User: What chemical problem does this site on a thioesterase domain-containing protein from Acidaminococcus pose for a nanobody?

Expert: It is a largely helical surface that mixes acidic glutamates with aromatic rings. A binder has to cover the rings without burying charges that lack a partner. Each effect described here rests on how a structure prediction model rates the interface, so structures and outcomes alike are computed, not measured.

User: Here are the sequences, numbered sequentially along each chain rather than by an antibody scheme.

Target: MNAQEIKEWMYHKFEENAFMKLADISILEVTCGACKMAMDVDPKKHGNRYGVVHGGALFTLADTAMGAACYSIGAKVVTLSSSVNFIRNTAEKCRVIATATLIHVGHSTIVCRVDIEGPDGRKMVDVTGTMFVVGHFDEIPQKW

Starting nanobody: EVQLVESGGGLVQAGGSLRLSCVASGIVSLDGFMAWYRQPPGNERDWVATIYKDKQSYADSVKGRFTVSRDNAKNTLYLQMNSLEPEDTATYYCWDGKNRIWGQGTLVTVSS

Folding the sequences together gives this model.
Amino acid sequence: MNAQEIKEWMYHKFEENAFMKLADISILEVTCGACKMAMDVDPKKHGNRYGVVHGGALFTLADTAMGAACYSIGAKVVTLSSSVNFIRNTAEKCRVIATATLIHVGHSTIVCRVDIEGPDGRKMVDVTGTMFVVGHFDEIPQKW
Amino acid sequence: EVQLVESGGGLVQAGGSLRLSCVASGIVSLDGFMAWYRQPPGNERDWVATIYKDKQSYADSVKGRFTVSRDNAKNTLYLQMNSLEPEDTATYYCWDGKNRIWGQGTLVTVSS
């Protein structure tokens, strides 16, 4: 498959994800070893009792983006561990963007970085995660 | 604005067959990665079938009963549905990966 066909396969793969639909998460863009995802935040749906976005919802976006970045090099993964800093939040409906990149691709583990930004471009969440490789997608080459 | 338009849905008895079609409005080629999805009443949208070049893939629940195909000359995507079961009742959508657009859907009702 060429690069555009790999992107189309990725977009299809993430159209099937029920948890992304539940959390209002969508895939925006994928390249080899990187992914942008969005969450359409609604405090009535994603909010904690203080009226801001639940940290778990923001982490769900980051975790999904790390998974997609790994998928883009053909790696089936599960999350092994993550470190999260919650820097800024919001009390308003808005779209937030996660950008995931791969820092290190090993045989059994992949280290990922995610930055989540608000609509004004200010950083909301910083994630470093380690993903454990459990398989491979034959359709996706490791480089493209 | 380009839209995908599905047709061929309707009411059919169990064991029957239907053929769905998907065409694009406007100047859009349906020659990329294409898929069929379905949304049963009150449920989430589920993947049904994918076609890419000469390769087809199917969900386990439809494998052997459904066939996805396309006619590039007519710019049309098809879903042949055979041996229909009541569980196949859903609104069926086509999806174009090249342009990242959905059709409006066509309702298929399979009665006992």

What does the mutation T50Y in the binder's CDR2 do?

Expert: Predicted binding is stronger. The starting design cannot be placed reliably on the target, whereas this variant docks with Y50 against the target's H12. A tyrosine ring probably offers the histidine a broad face that threonine lacks. This becomes the baseline.

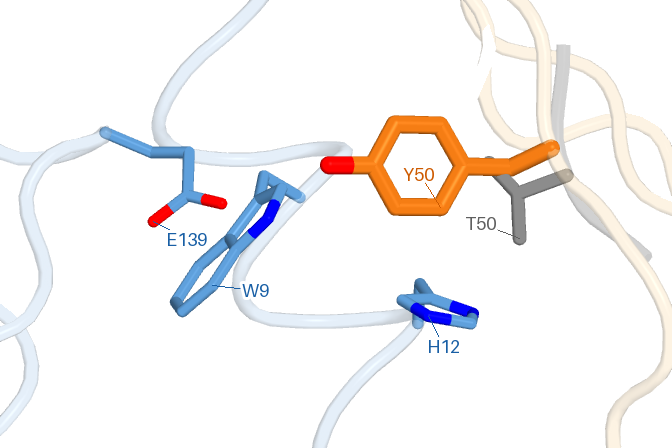
T50Y near target W9, H12 and E139, with the old side chain gray, the new one orange and target residues blue. These views use one predicted model apiece and draw its polar contacts as dashes; the text follows the consensus of the predictions, so the two can differ.

User: What about M34L/Y52L, in CDR1 and CDR2?

Expert: The pair strengthens predicted binding and is carried forward. Position 34 stays off the target with either residue. Y52 touches only the target's M1, while L52 lies against both M1 and E5, although binder W102 loses a hydrogen bond to target E15. Leucine may fit that nook better, but the two mutations' effects cannot be separated.

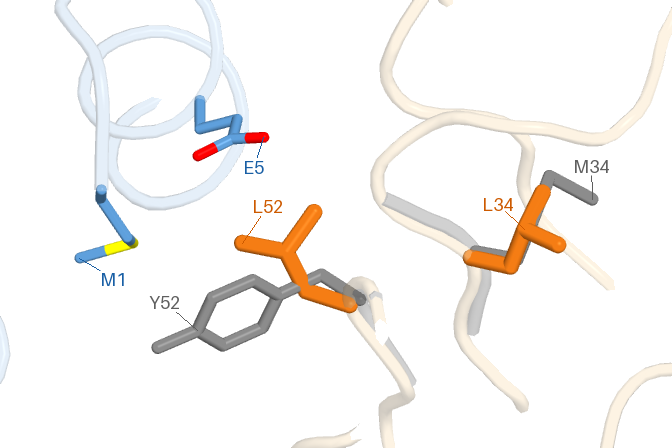
M34L/Y52L with target M1 and E5.

User: And F33Y in CDR1?

Expert: Predicted binding is far weaker, with no dependable docking. In the baseline, F33 nestles among the target's E8, W9 and H12 and makes a backbone hydrogen bond to E8. Tyrosine adds only a hydroxyl, which suggests that this spot has no room or no partner for it. F33 stays.

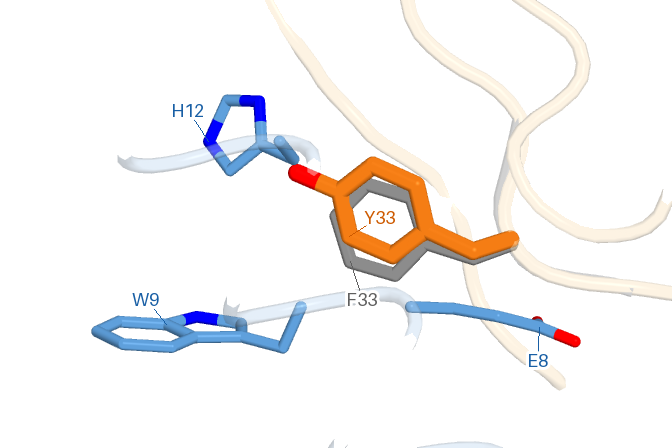
F33Y laid onto the earlier design's pose, with target E8, W9 and H12.

User: How does G32D/K53R, in CDR1 and CDR2, compare?

Expert: Predicted binding is essentially unchanged, so the baseline stands. Like the glycine, D32 only grazes target E8. R53 keeps the salt bridge that K53 makes with target E5, though not its close packing. Either positive side chain seems able to serve that glutamate.

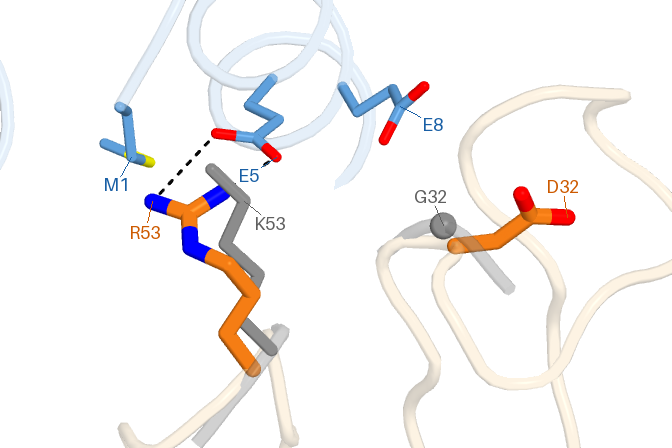
G32D/K53R with target M1, E5 and E8.

User: What happens with Y50T/L52F?

Expert: This variant has much weaker predicted binding and is dropped. The baseline sets Y50 against target H12 and L52 against M1 and E5, but now no trustworthy arrangement emerges. Returning to the starting threonine is a plausible cause, though phenylalanine's share is unknown.

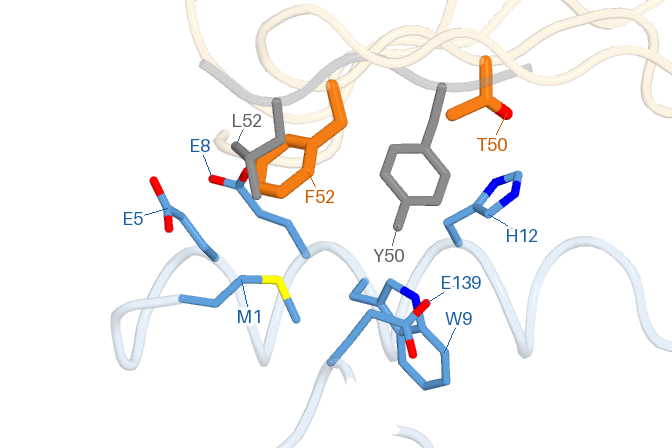
Y50T/L52F with target M1, E5, E8, W9, H12 and E139.

User: And Y50I alone?

Expert: Again predicted binding is far weaker, and the model cannot settle on a complex. Isoleucine is hydrophobic, but short and branched like threonine, so covering target H12 appears to take tyrosine's reach or flat ring. Y50 is retained.

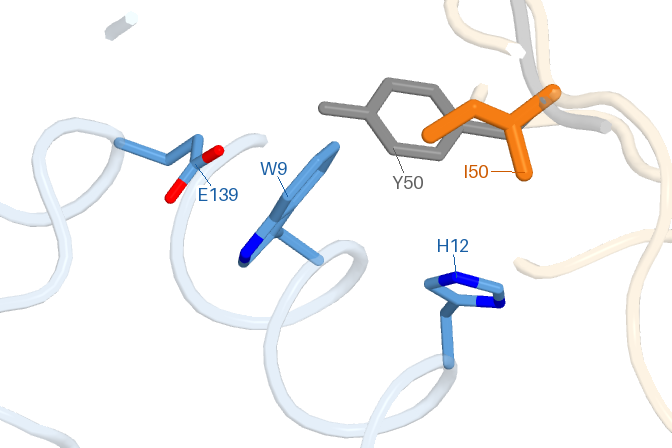
Y50I with target W9, H12 and E139.

User: What does F33L do?

Expert: It gives stronger predicted binding and becomes the baseline. L33 touches the same target residues as F33, namely E8, W9 and H12, and keeps the backbone hydrogen bond to E8. The contacts alone do not explain the gain. Taken with F33Y, it suggests a snug space that prefers a compact, nonpolar side chain.

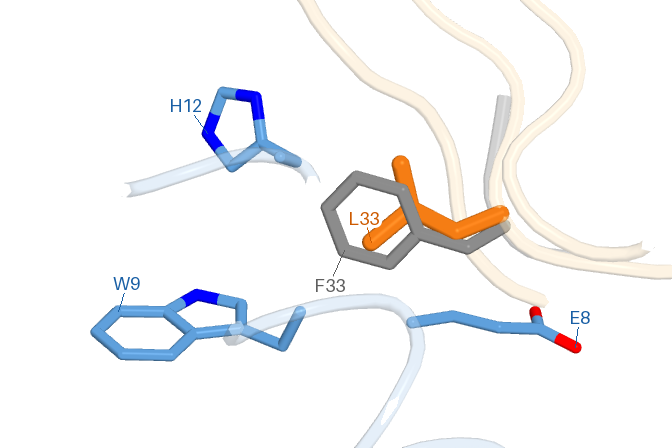
F33L with target E8, W9 and H12.

User: How about K55Y/K98P, in CDR2 and CDR3?

Expert: Predicted binding weakens, so neither is adopted here. The lysines only brush the target, whereas Y55 rests against its E139 and P98 against its E8. However, binder R100 loses its hydrogen bond to the backbone of target L28. Proline may constrain CDR3 unhelpfully, and two positive charges vanish near glutamates, but the pair does not isolate a cause.

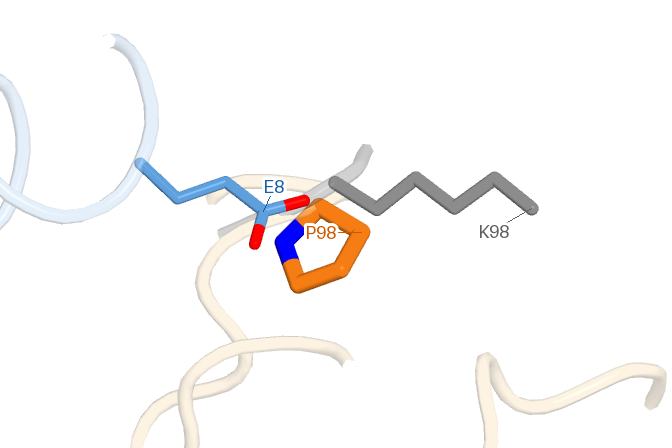
K98P with target E8.

User: What comes of G32L/G97S, in CDR1 and CDR3?

Expert: Much weaker predicted binding, and the baseline is kept. Both glycines skim target E8, with G97 also near Y11, and replacing them leaves the docking uncertain. Position 32 accepted aspartate earlier, so suspicion leans toward 97, though leucine could also be responsible.

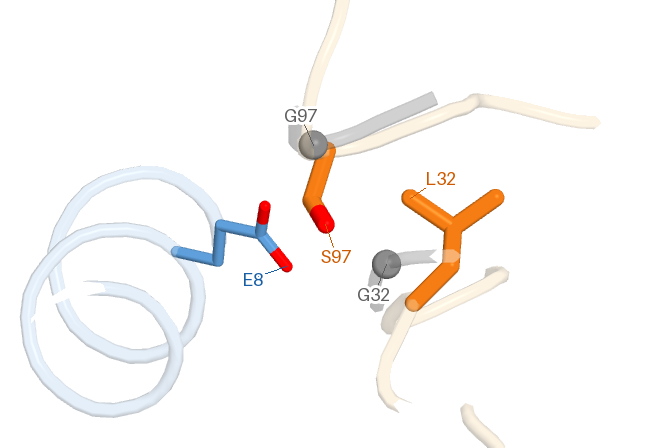
G32L/G97S with target E8.

User: And G97R by itself?

Expert: Predicted binding is far weaker, with no reliable placement, so G97 stays. Arginine might seem a natural partner for target E8, but glycine's light contact with E8 and Y11 need not mean spare room. The loop may pass too close for a side chain, or need a backbone shape that glycine allows.

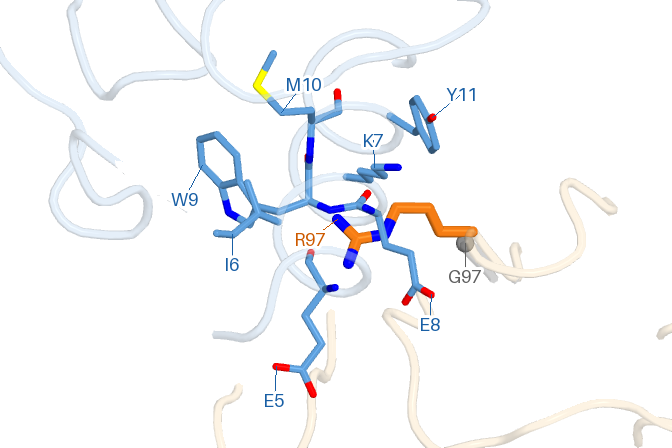
G97R laid onto the earlier design's pose, with target residues E5 through Y11.

User: What about K55Y/S57D in CDR2 together with N99R in CDR3?

Expert: For K55Y/S57D/N99R, predicted binding is stronger, and all three join the baseline. Where K55 hardly reached target E139, Y55 covers both M1 and E139. Position 57 goes from no lasting contact to placing a negative charge near E139, normally unfavorable, while 99 remains off the target.

Elsewhere, binder R45 and W102 gain contact with target E16, while hydrogen bonds from binder Y37 to H12 and from Y50 to W9 disappear. The tyrosine's wider coverage may help, but K55Y also appeared in a weaker variant, so no single mutation earns the credit.

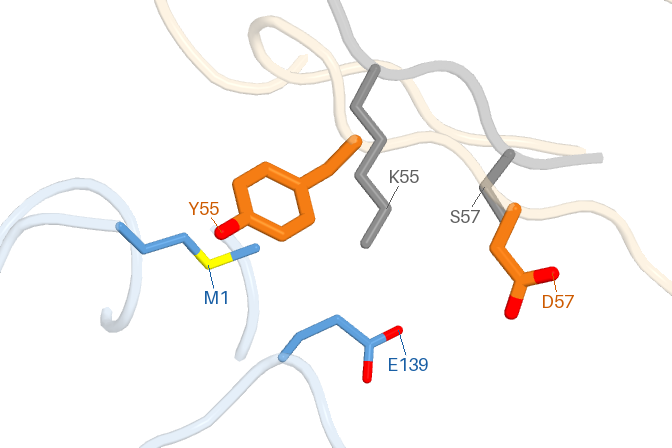
K55Y/S57D with target M1 and E139.

User: What is the effect of L52M?

Expert: Predicted binding is weaker, and L52 remains. Methionine meets the same target residues, M1 and E5, so the contacts offer no explanation. Possibly its more flexible chain fills the space less well.

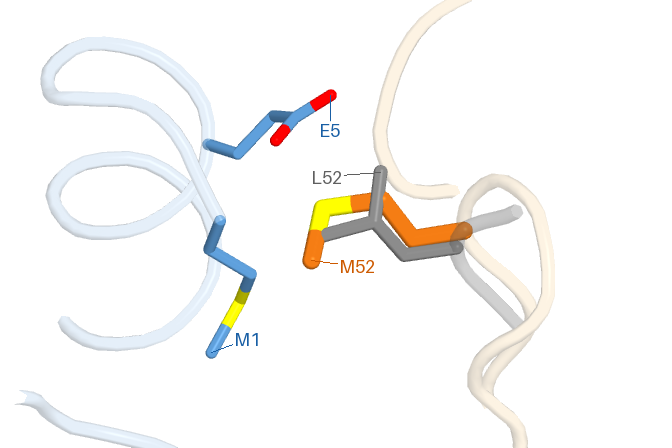
L52M with target M1 and E5.

User: And W95L in CDR3?

Expert: Predicted binding becomes much weaker, so W95 is kept. The tryptophan spans the target's Y11, H12 and E15, whereas leucine holds none of them. Binder Y37 loses its hydrogen bond to the H12 backbone and its contact with E15, and R45 leaves E16. The Y37–H12 and Y50–W9 hydrogen bonds return and binder K98 settles against E8, evidently without compensating. The large indole seems to support this whole side of the interface.

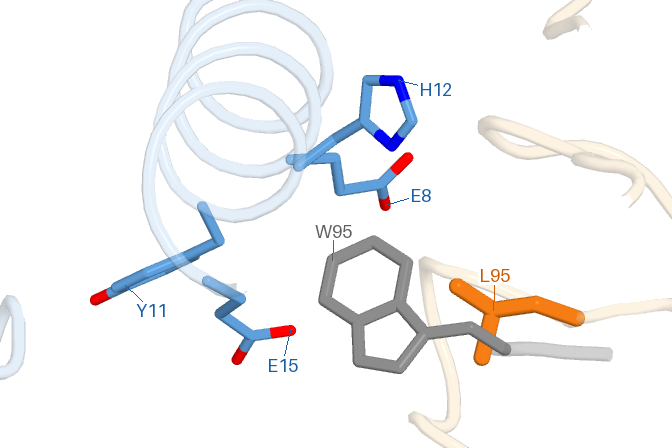
W95L with target E8, Y11, H12 and E15.

User: How does Y55W fare?

Expert: Predicted binding holds about level, and the baseline keeps Y55. Both rings lie against target M1 and E139, so the extra bulk appears tolerated but unrewarded.

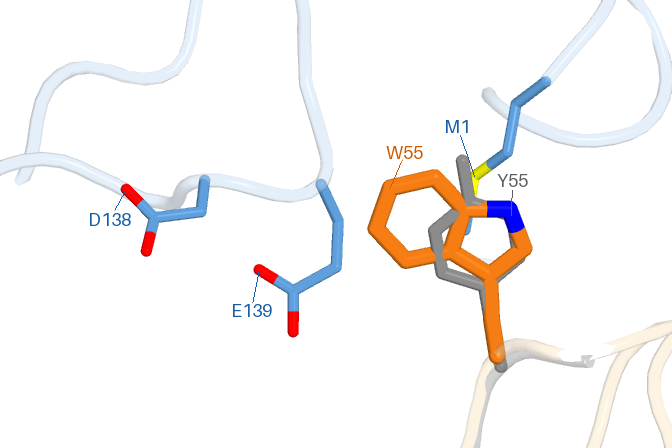
Y55W with target M1, D138 and E139.

User: What about Y50W/G97R/K98R?

Expert: Predicted binding is far weaker, with no credible complex, and the variant is set aside. In the baseline, Y50 lies against target W9 and H12, G97 skims E8 and Y11, and K98 brushes E8. G97R alone disrupted docking earlier and could account for this, so little can be concluded about W50 or R98.

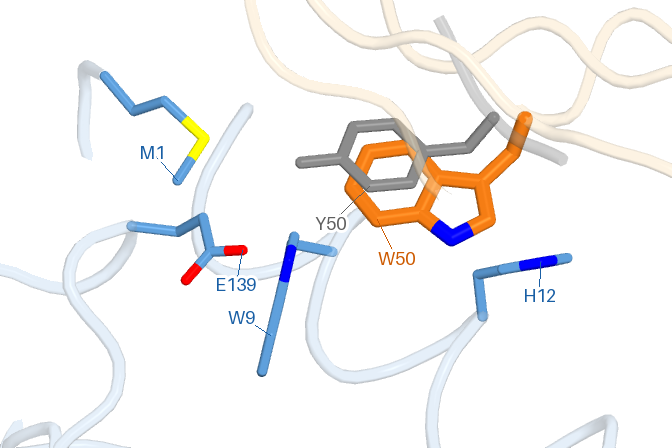
Y50W with target M1, W9, H12 and E139.

User: Which design comes out best overall?

Expert: The one carrying F33L/M34L/T50Y/Y52L/K55Y/S57D/N99R. Its predicted binding is far stronger than the start's, and its interface is modelled with confidence.

Final nanobody: EVQLVESGGGLVQAGGSLRLSCVASGIVSLDGLLAWYRQPPGNERDWVAYILKDYQDYADSVKGRFTVSRDNAKNTLYLQMNSLEPEDTATYYCWDGKRRIWGQGTLVTVSS

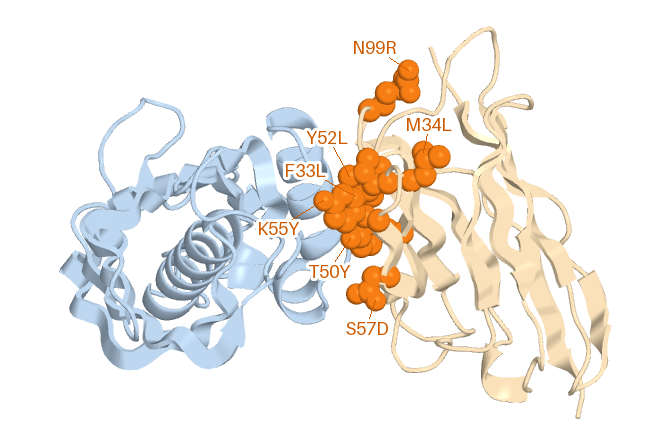
The whole final complex, with the target pale blue, the binder pale orange and side chains that differ from the start as orange spheres.

User: So what does this target want from a binder?

Expert: The predictions favor well-fitted hydrophobic cover for the target's W9, Y11 and H12: a compact leucine at binder position 33, tyrosine at 50 and tryptophan at 95. Beside target M1, they prefer leucine to methionine at 52 and accept either tyrosine or tryptophan at 55.

Polar partners surround that core. A positive residue at binder position 53 pairs with target E5, E44 pairs with target K21, and R100 hydrogen bonds to the backbone of target I27 and L28. The binder's framework residues Y37, R45, W47 and W102 cover target H12, E15 and E16 between them, though neither these nor E44 and R100 are tested by mutation.

The predictions argue against tyrosine at 33, short branched residues at 50, shrinking W95 to leucine, and replacing G97, at least with arginine.